# Tuning a minibinder against a WXG100 protein

The starting design is a 93-residue helical minibinder, and it has no confidently modelled position on its target, a WXG100 family type VII secretion protein from Bacillota. All structures and binding changes here come from a structure prediction model and its scoring of the interface, not from experiments.

Target: MAGTEVLTGRLIDVAKNLEDIIGRYNTTVNKVYQIGGEIDAMWDGPASNKFVSILGNDRERFNALAKMLNAYVETLRRDAAIYAKAESDALDILNTNKIR

Starting design: MSEKKKKKIEKKLEKAFEEFIEILIEILLIIFKNGIDEEAYEEIVEAILKVFESLEAFPDFSSFFTYLEKYLKEIFEEAFEEYERKYEEEFEK

Computed backbone of the complex, before any changes:
Amino acid sequence: MAGTEVLTGRLIDVAKNLEDIIGRYNTTVNKVYQIGGEIDAMWDGPASNKFVSILGNDRERFNALAKMLNAYVETLRRDAAIYAKAESDALDILNTNKIR
Amino acid sequence: MSEKKKKKIEKKLEKAFEEFIEILIEILLIIFKNGIDEEAYEEIVEAILKVFESLEAFPDFSSFFTYLEKYLKEIFEEAFEEYERKYEEEFEK
Repeated sequence: MAGTEVLTGRLIDVAKNLEDIIGRYNTTVNKVYQIGGEIDAMWDGPASNKFVSILGNDRERFNALAKMLNAYVETLRRDAAIYAKAESDALDILNTNKIR
Repeated sequence: MSEKKKKKIEKKLEKAFEEFIEILIEILLIIFKNGIDEEAYEEIVEAILKVFESLEAFPDFSSFFTYLEKYLKEIFEEAFEEYERKYEEEFEK
């Protein structure tokens, strides 16, 4: 019983921490691409073109990671809700002394 | 002026990558320390490694990423040692 309450709270805390970190991650990715635009405008040549090309290819990888992290946050929240529901149902059974 | 501007932009980019690496380390530590869903952990780690692979291709930042790779190894080893202590405590029980 105490373990279930600790698990639910832990899942909620992890989900919140990950959500906050995903926000910082997205902000930093945007900074990288903004700086990439500055480099592209400033440096002409094969090295600059290669750098911009790699950033273009990596944008999908950055987006895929963010998508995976967001899906994981939603999974944690869904699991927390399932555990909270199971706890509530168990308390109702104990209180009503009804089992079918 | 041009060289000074290039150095300023490079410094901004290095700071952004440093913050990016710190964020990735925090994500790995949270997932590793909580031991939640081994499959999701492996998928997320693989995605992070693929991002690092792409970034290591930049010649201008090769030494920077070598330094960060060493730093990441130290942080990962510390997290692994903490995990082993948790495992030993459970084993004794």

Each mutant is built on, and compared with, the best design so far, called the working design. Mutations always refer to the binder.

## 1. I48→M

I48 sits in the binder's second helix, with no contacts we can trust. What does a more flexible methionine do there?

Prediction: The mutant is inferior by the score and is dropped. Its placement remains uncertain, so contacts cannot explain why.

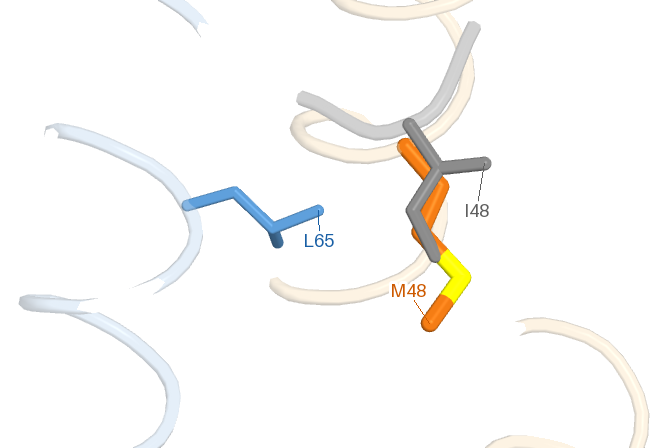
I48→M near target L65, with the old side chain in gray, the new one in orange and target residues in blue. Throughout, dashed lines are the polar contacts of just the one model drawn; the text goes by what most predictions agree on, which may be fewer bonds.

## 2. I23→L

I23, in the first helix, also has no reliable partners. Does moving its side-chain branch matter?

Prediction: The swap is predicted to be neutral. The binder still finds no convincing position, and the starting design stays.

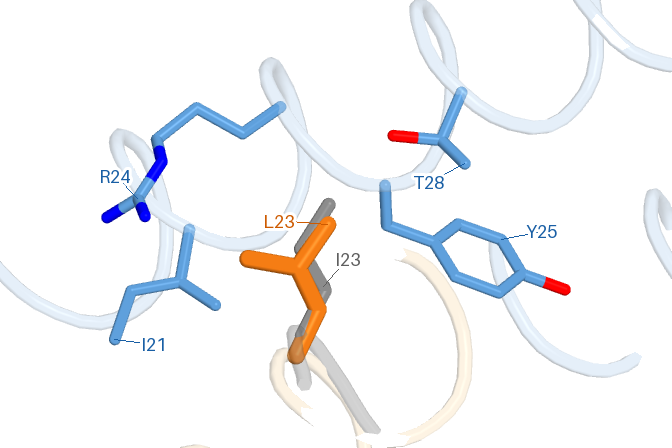
I23→L with target I21, R24, Y25 and T28.

## 3. L24→F

The neighboring L24 likewise has no defined contacts. How does an aromatic ring fare in its place?

Prediction: Predicted affinity rises, and this becomes the working design. The binder now docks confidently, with F24 against target Y25 and L65. The broad ring probably gives it an anchor on this hydrophobic patch.

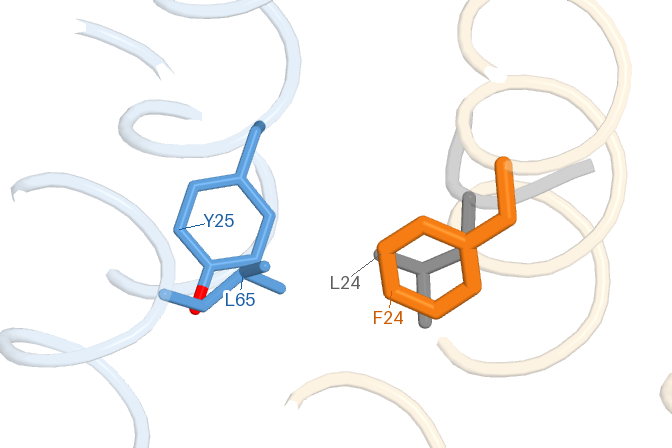
L24→F with target Y25 and L65.

## 4. N34→G

N34 ends the first helix and rests on target V14. What happens without its side chain?

Prediction: The mutation is predicted to be tolerated, with no real gain, and is not kept. G34 only grazes target R10, L11 and V14. New packing elsewhere, including binder I44 on target M68, may offset the loss.

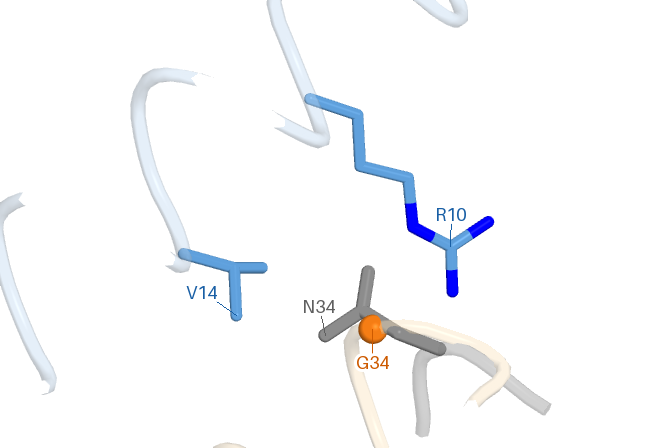
N34→G with target R10 and V14.

## 5. A40→E

A40, in the second helix, makes no consistent contact with the target. What about a longer, acidic residue?

Prediction: The mutant is superior by the score and is carried forward. E40 only brushes target Y72, which hardly explains the gain. The binder may settle differently: its V51 and A57 reach target L65 and I54, while its I27 leaves target L18.

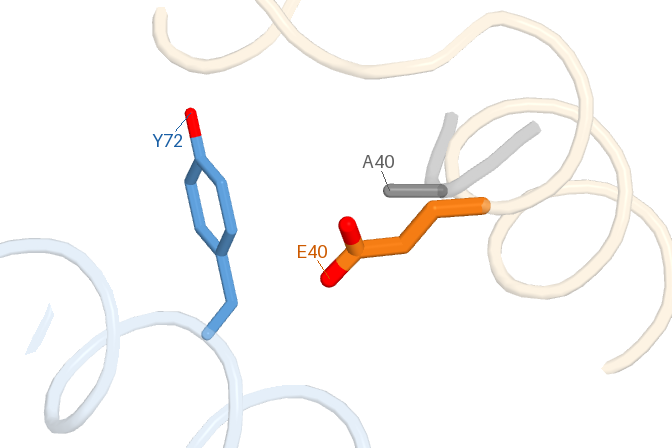
A40→E with target Y72.

## 6. E22→D/E53→W

E22 in the first helix skims target R24, and E53 in the second forms a salt bridge with target R61. What comes of shortening one and making the other aromatic?

Prediction: Predicted binding holds about level, so the working design is unchanged. D22 still skims R24, while W53 keeps only a faint contact with R61. That salt bridge seems dispensable here, although compensating changes could mask its loss.

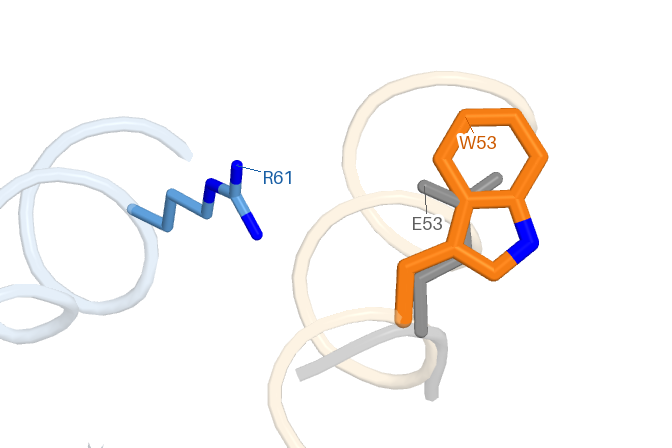
E53→W with target R61.

## 7. I9→K

I9, in the first helix, packs against target I39 and M42. How does lysine compare?

Prediction: Predicted affinity falls, and I9 stays. K9 keeps those neighbors and forms a salt bridge with target E38, but binder K12 loses its own bridge to E38 and its packing on target I35. The bridge merely changes hands, and a charge now lies beside hydrophobic residues, which probably costs more than it returns.

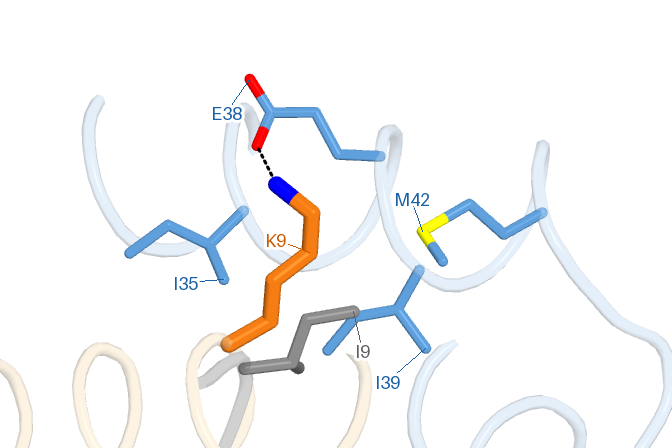
I9→K with target I35, E38, I39 and M42.

## 8. I9→Q/L13→I

I9 lies on target I39 and M42, and L13, a turn along, lies on target I35. What do glutamine and isoleucine make of these spots?

Prediction: The pair is predicted to diminish binding and is discarded. Q9 hydrogen-bonds to target E38 and keeps M42 but loses I39, while I13 stays on I35. Hydrogen bonds from binder K33 and N34 to target R10 also vanish. Weaker hydrophobic packing at position 9 is plausible, but neither mutation is isolated.

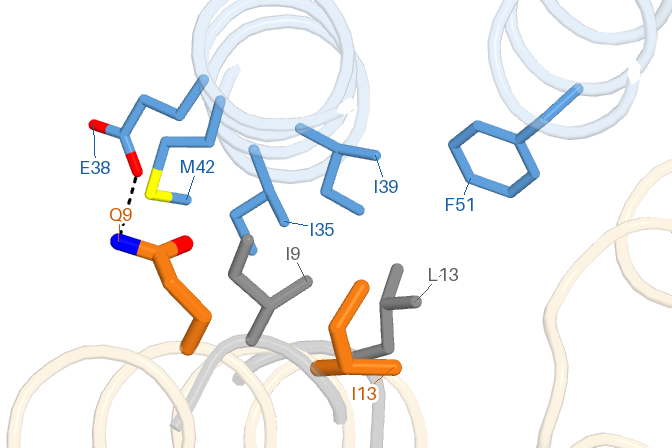
I9→Q/L13→I with target I35, E38, I39, M42 and F51.

## 9. I9→W/I31→W

Toward opposite ends of the first helix, I9 touches target I39 and M42, and I31 touches target Y72. What does tryptophan at both do?

Prediction: Predicted affinity falls steeply, and the mutant is set aside. The model can no longer place the binder confidently. One or both rings may be too bulky for the space.

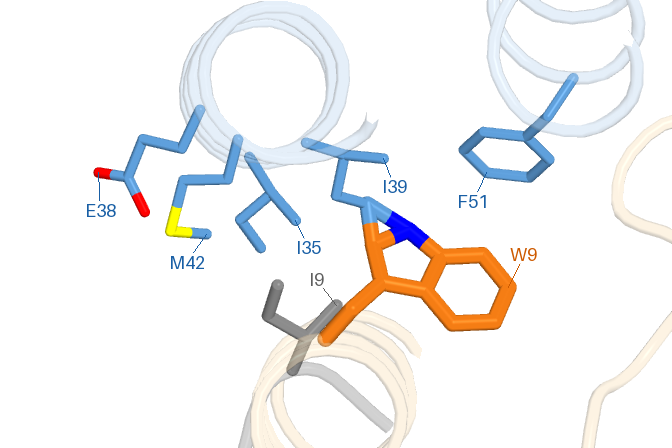
I9→W with target I35, E38, I39, M42 and F51.

## 10. G35→W

G35, in the loop after the first helix, makes a backbone hydrogen bond to target Y72. How does a large side chain behave here?

Prediction: The change is predicted to be deleterious, so glycine remains. W35 loses the hydrogen bond and scarcely meets Y72, and binder F58 comes off target F51. Glycine allows backbone angles that other residues resist, and this turn may need them.

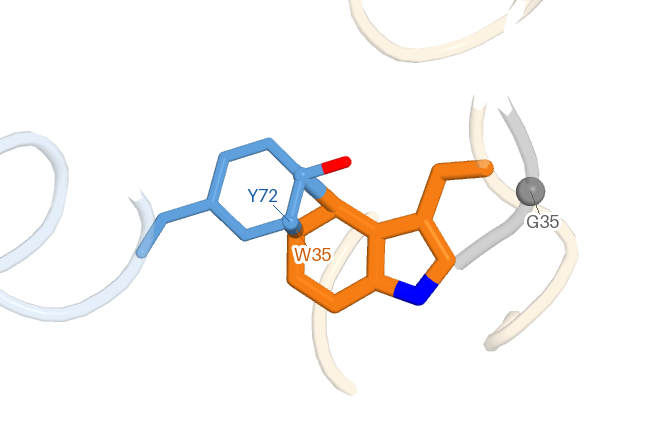
G35→W with target Y72.

## 11. I31→L/V51→I

I31 packs on target Y72, while V51, in the second helix, packs on target F62 and L65. What follows from reshaping one and lengthening the other?

Prediction: Together they are predicted to be advantageous, giving a new working design. L31 keeps Y72, and I51 adds target R61 to its partners. Binder I30 and I44 gain packing on target V14 and M68, though binder S54 and A57 lose some. A snugger fit is likely, but the credit cannot be divided.

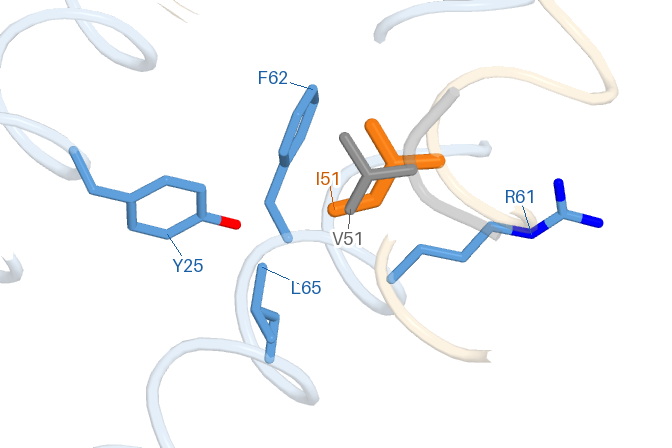
V51→I with target Y25, R61, F62 and L65.

## 12. E10→M/I44→L

E10, in the first helix, has no steady partner, and I44, in the second, lies against target M68 and L69. How do methionine and leucine fare?

Prediction: This mutant is inferior by the score and goes no further. M10 reaches target W43, but L44 holds only L69, and binder I30 slips off target V14. The lost packing may outweigh the new contact.

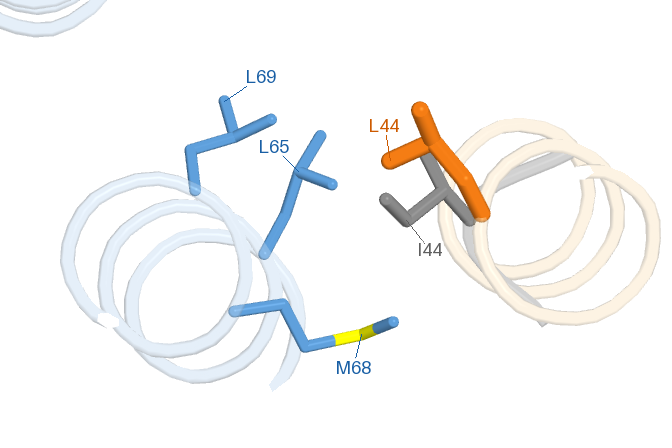
I44→L with target L65, M68 and L69.

## 13. K6→R/E43→R

K6 in the first helix lightly touches target W43, and E43 in the second lightly touches target M68. What if both become arginine?

Prediction: The combination is predicted to be severely damaging and is dropped. No reliable docking remains. The charge reversal at binder position 43 is a suspect, but such light original contacts do not explain the collapse.

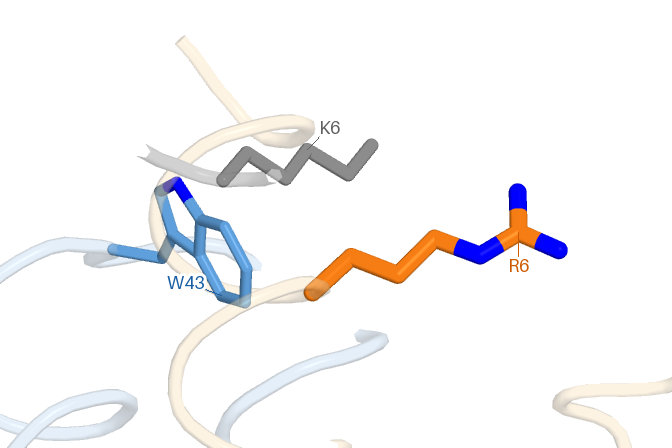
K6→R, laid onto the earlier design's pose, with target W43.

## 14. K6→I

K6 sits at the fringe of target W43. What does a hydrophobic residue do there?

Prediction: The effect on predicted affinity is negligible, and K6 is retained. I6 does pack on W43, so an added contact need not bring a gain.

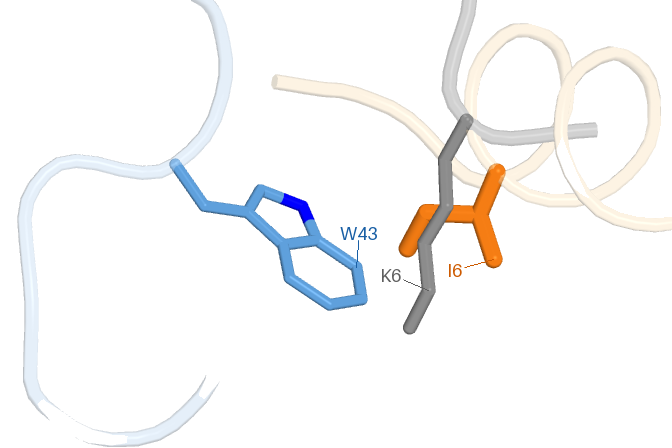
K6→I with target W43.

## 15. F20→L/K33→E

In the first helix, F20 spreads across target Y25, T28, V29, V32 and F62, while K33 has no steady contact. What results from shrinking the former and reversing the latter's charge?

Prediction: The pair is predicted to boost binding and joins the working design. L20 keeps Y25, T28 and F62, and binder F17 now packs on V32, though binder I51 leaves target L65. E33 has no steady partner. Leucine may let the helix seat better, or the acid may suit nearby target R10; this mutant cannot separate the two.

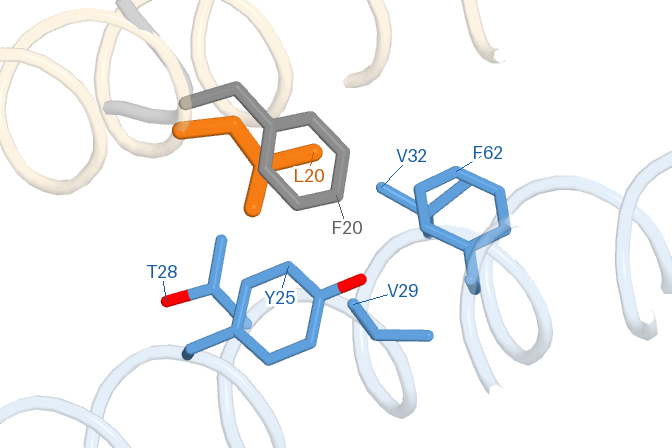
F20→L with target Y25, T28, V29, V32 and F62.

## 16. I9→K

I9 now packs against target E38, I39 and M42. How does lysine do in this updated setting?

Prediction: Once more, predicted affinity falls and I9 is kept. K9 pairs with E38 but loses M42, and binder K12 again gives up its salt bridge. The repeat suggests that hydrophobic packing is worth more here than a rival for E38.

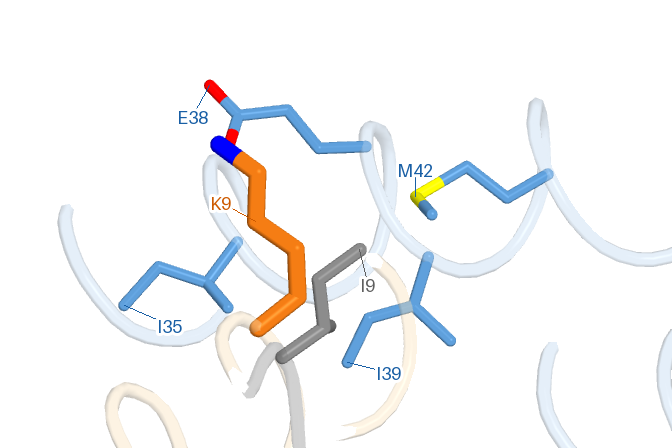
I9→K with target I35, E38, I39 and M42.

## 17. L13→K/F17→W

In the first helix, L13 contacts target I35 and F51, and F17 contacts target V32. What happens with a charge at one and a larger ring at the other?

Prediction: The mutant is far inferior by the score and is abandoned. K13 keeps F51 but loses I35, and W17 only grazes target V32, F51 and F62. Binder E53 also loses its bridge to target R61. A charge among hydrophobic residues, an oversized ring, or both could be responsible.

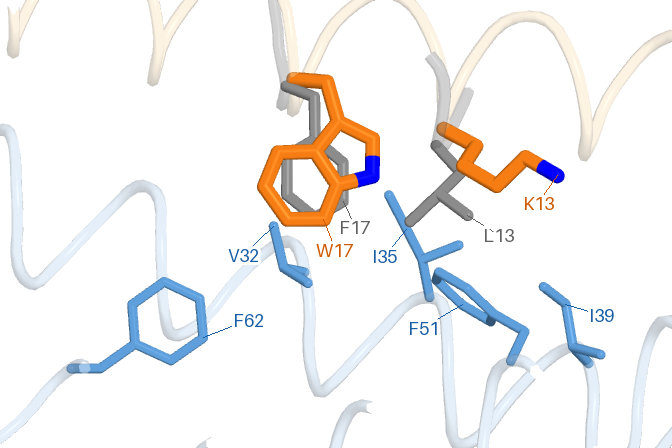
L13→K/F17→W with target V32, I35, I39, F51 and F62.

## 18. N34→G

N34 still rests on target V14, but the binder has changed since mutant 4. What does glycine do now?

Prediction: This time it is predicted to be beneficial, and it is adopted. G34 lightly touches target V14, Y72 and L76, and binder E26 gains packing on target I21. Glycine may ease the helix's end alongside the intervening mutations, though the contacts give no firm explanation.

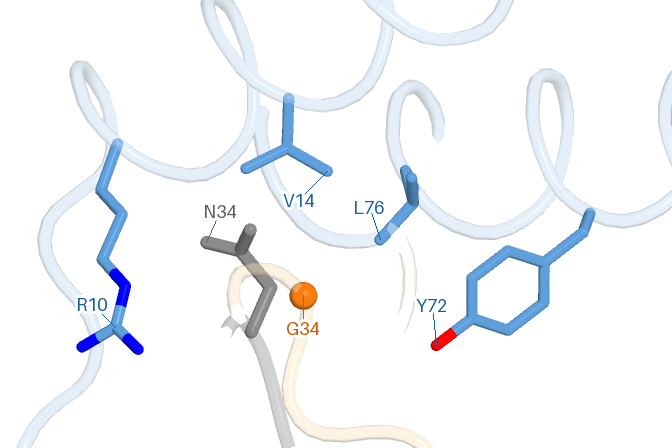
N34→G with target R10, V14, Y72 and L76.

## What this target wants

The best design carries F20→L/L24→F/I31→L/K33→E/N34→G/A40→E/V51→I. It is far superior to the start by the score, with a confidently modelled interface.

Final design: MSEKKKKKIEKKLEKAFEELIEIFIEILLILFEGGIDEEEYEEIVEAILKIFESLEAFPDFSSFFTYLEKYLKEIFEEAFEEYERKYEEEFEK

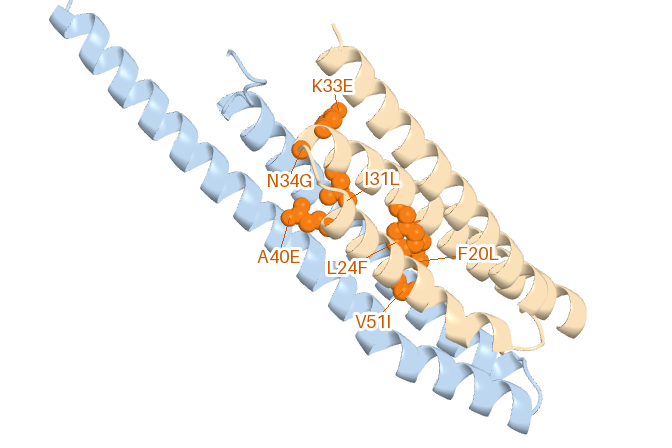
The final complex, with the target pale blue, the binder pale orange and side chains that differ from the start as orange spheres.

The predictions favor a long hydrophobic face with closely fitted side chains. The clearest anchor is the binder's aromatic F24, on target Y25 and L65. Along the first helix, the favored residues are aliphatic I9 and L13 on the target's I35, I39 and M42 patch, F17 on target V32, and medium-sized L20 and L31 on target F62 and Y72, respectively. Binder I23, I27 and I30 surround target I21.

In the second helix, aliphatic I44, I48 and I51 cover target L69, L65 and F62. Beyond it, the binder's aromatic F58 and F61 meet target W43.

Charged residues suit the margins, where binder K12, E19, E26 and E53 pair with target E38, K31, R24 and R61. The predictions also favor glutamate at binder position 40 and glycine at 35 and, in the final setting, 34.

They argue against lysine at binder position 9 and tryptophan at 35. Glutamine at 9, lysine at 13, tryptophan at 9, 17 or 31, and arginine at 6 or 43 also warrant caution, though each appears only in a losing pair.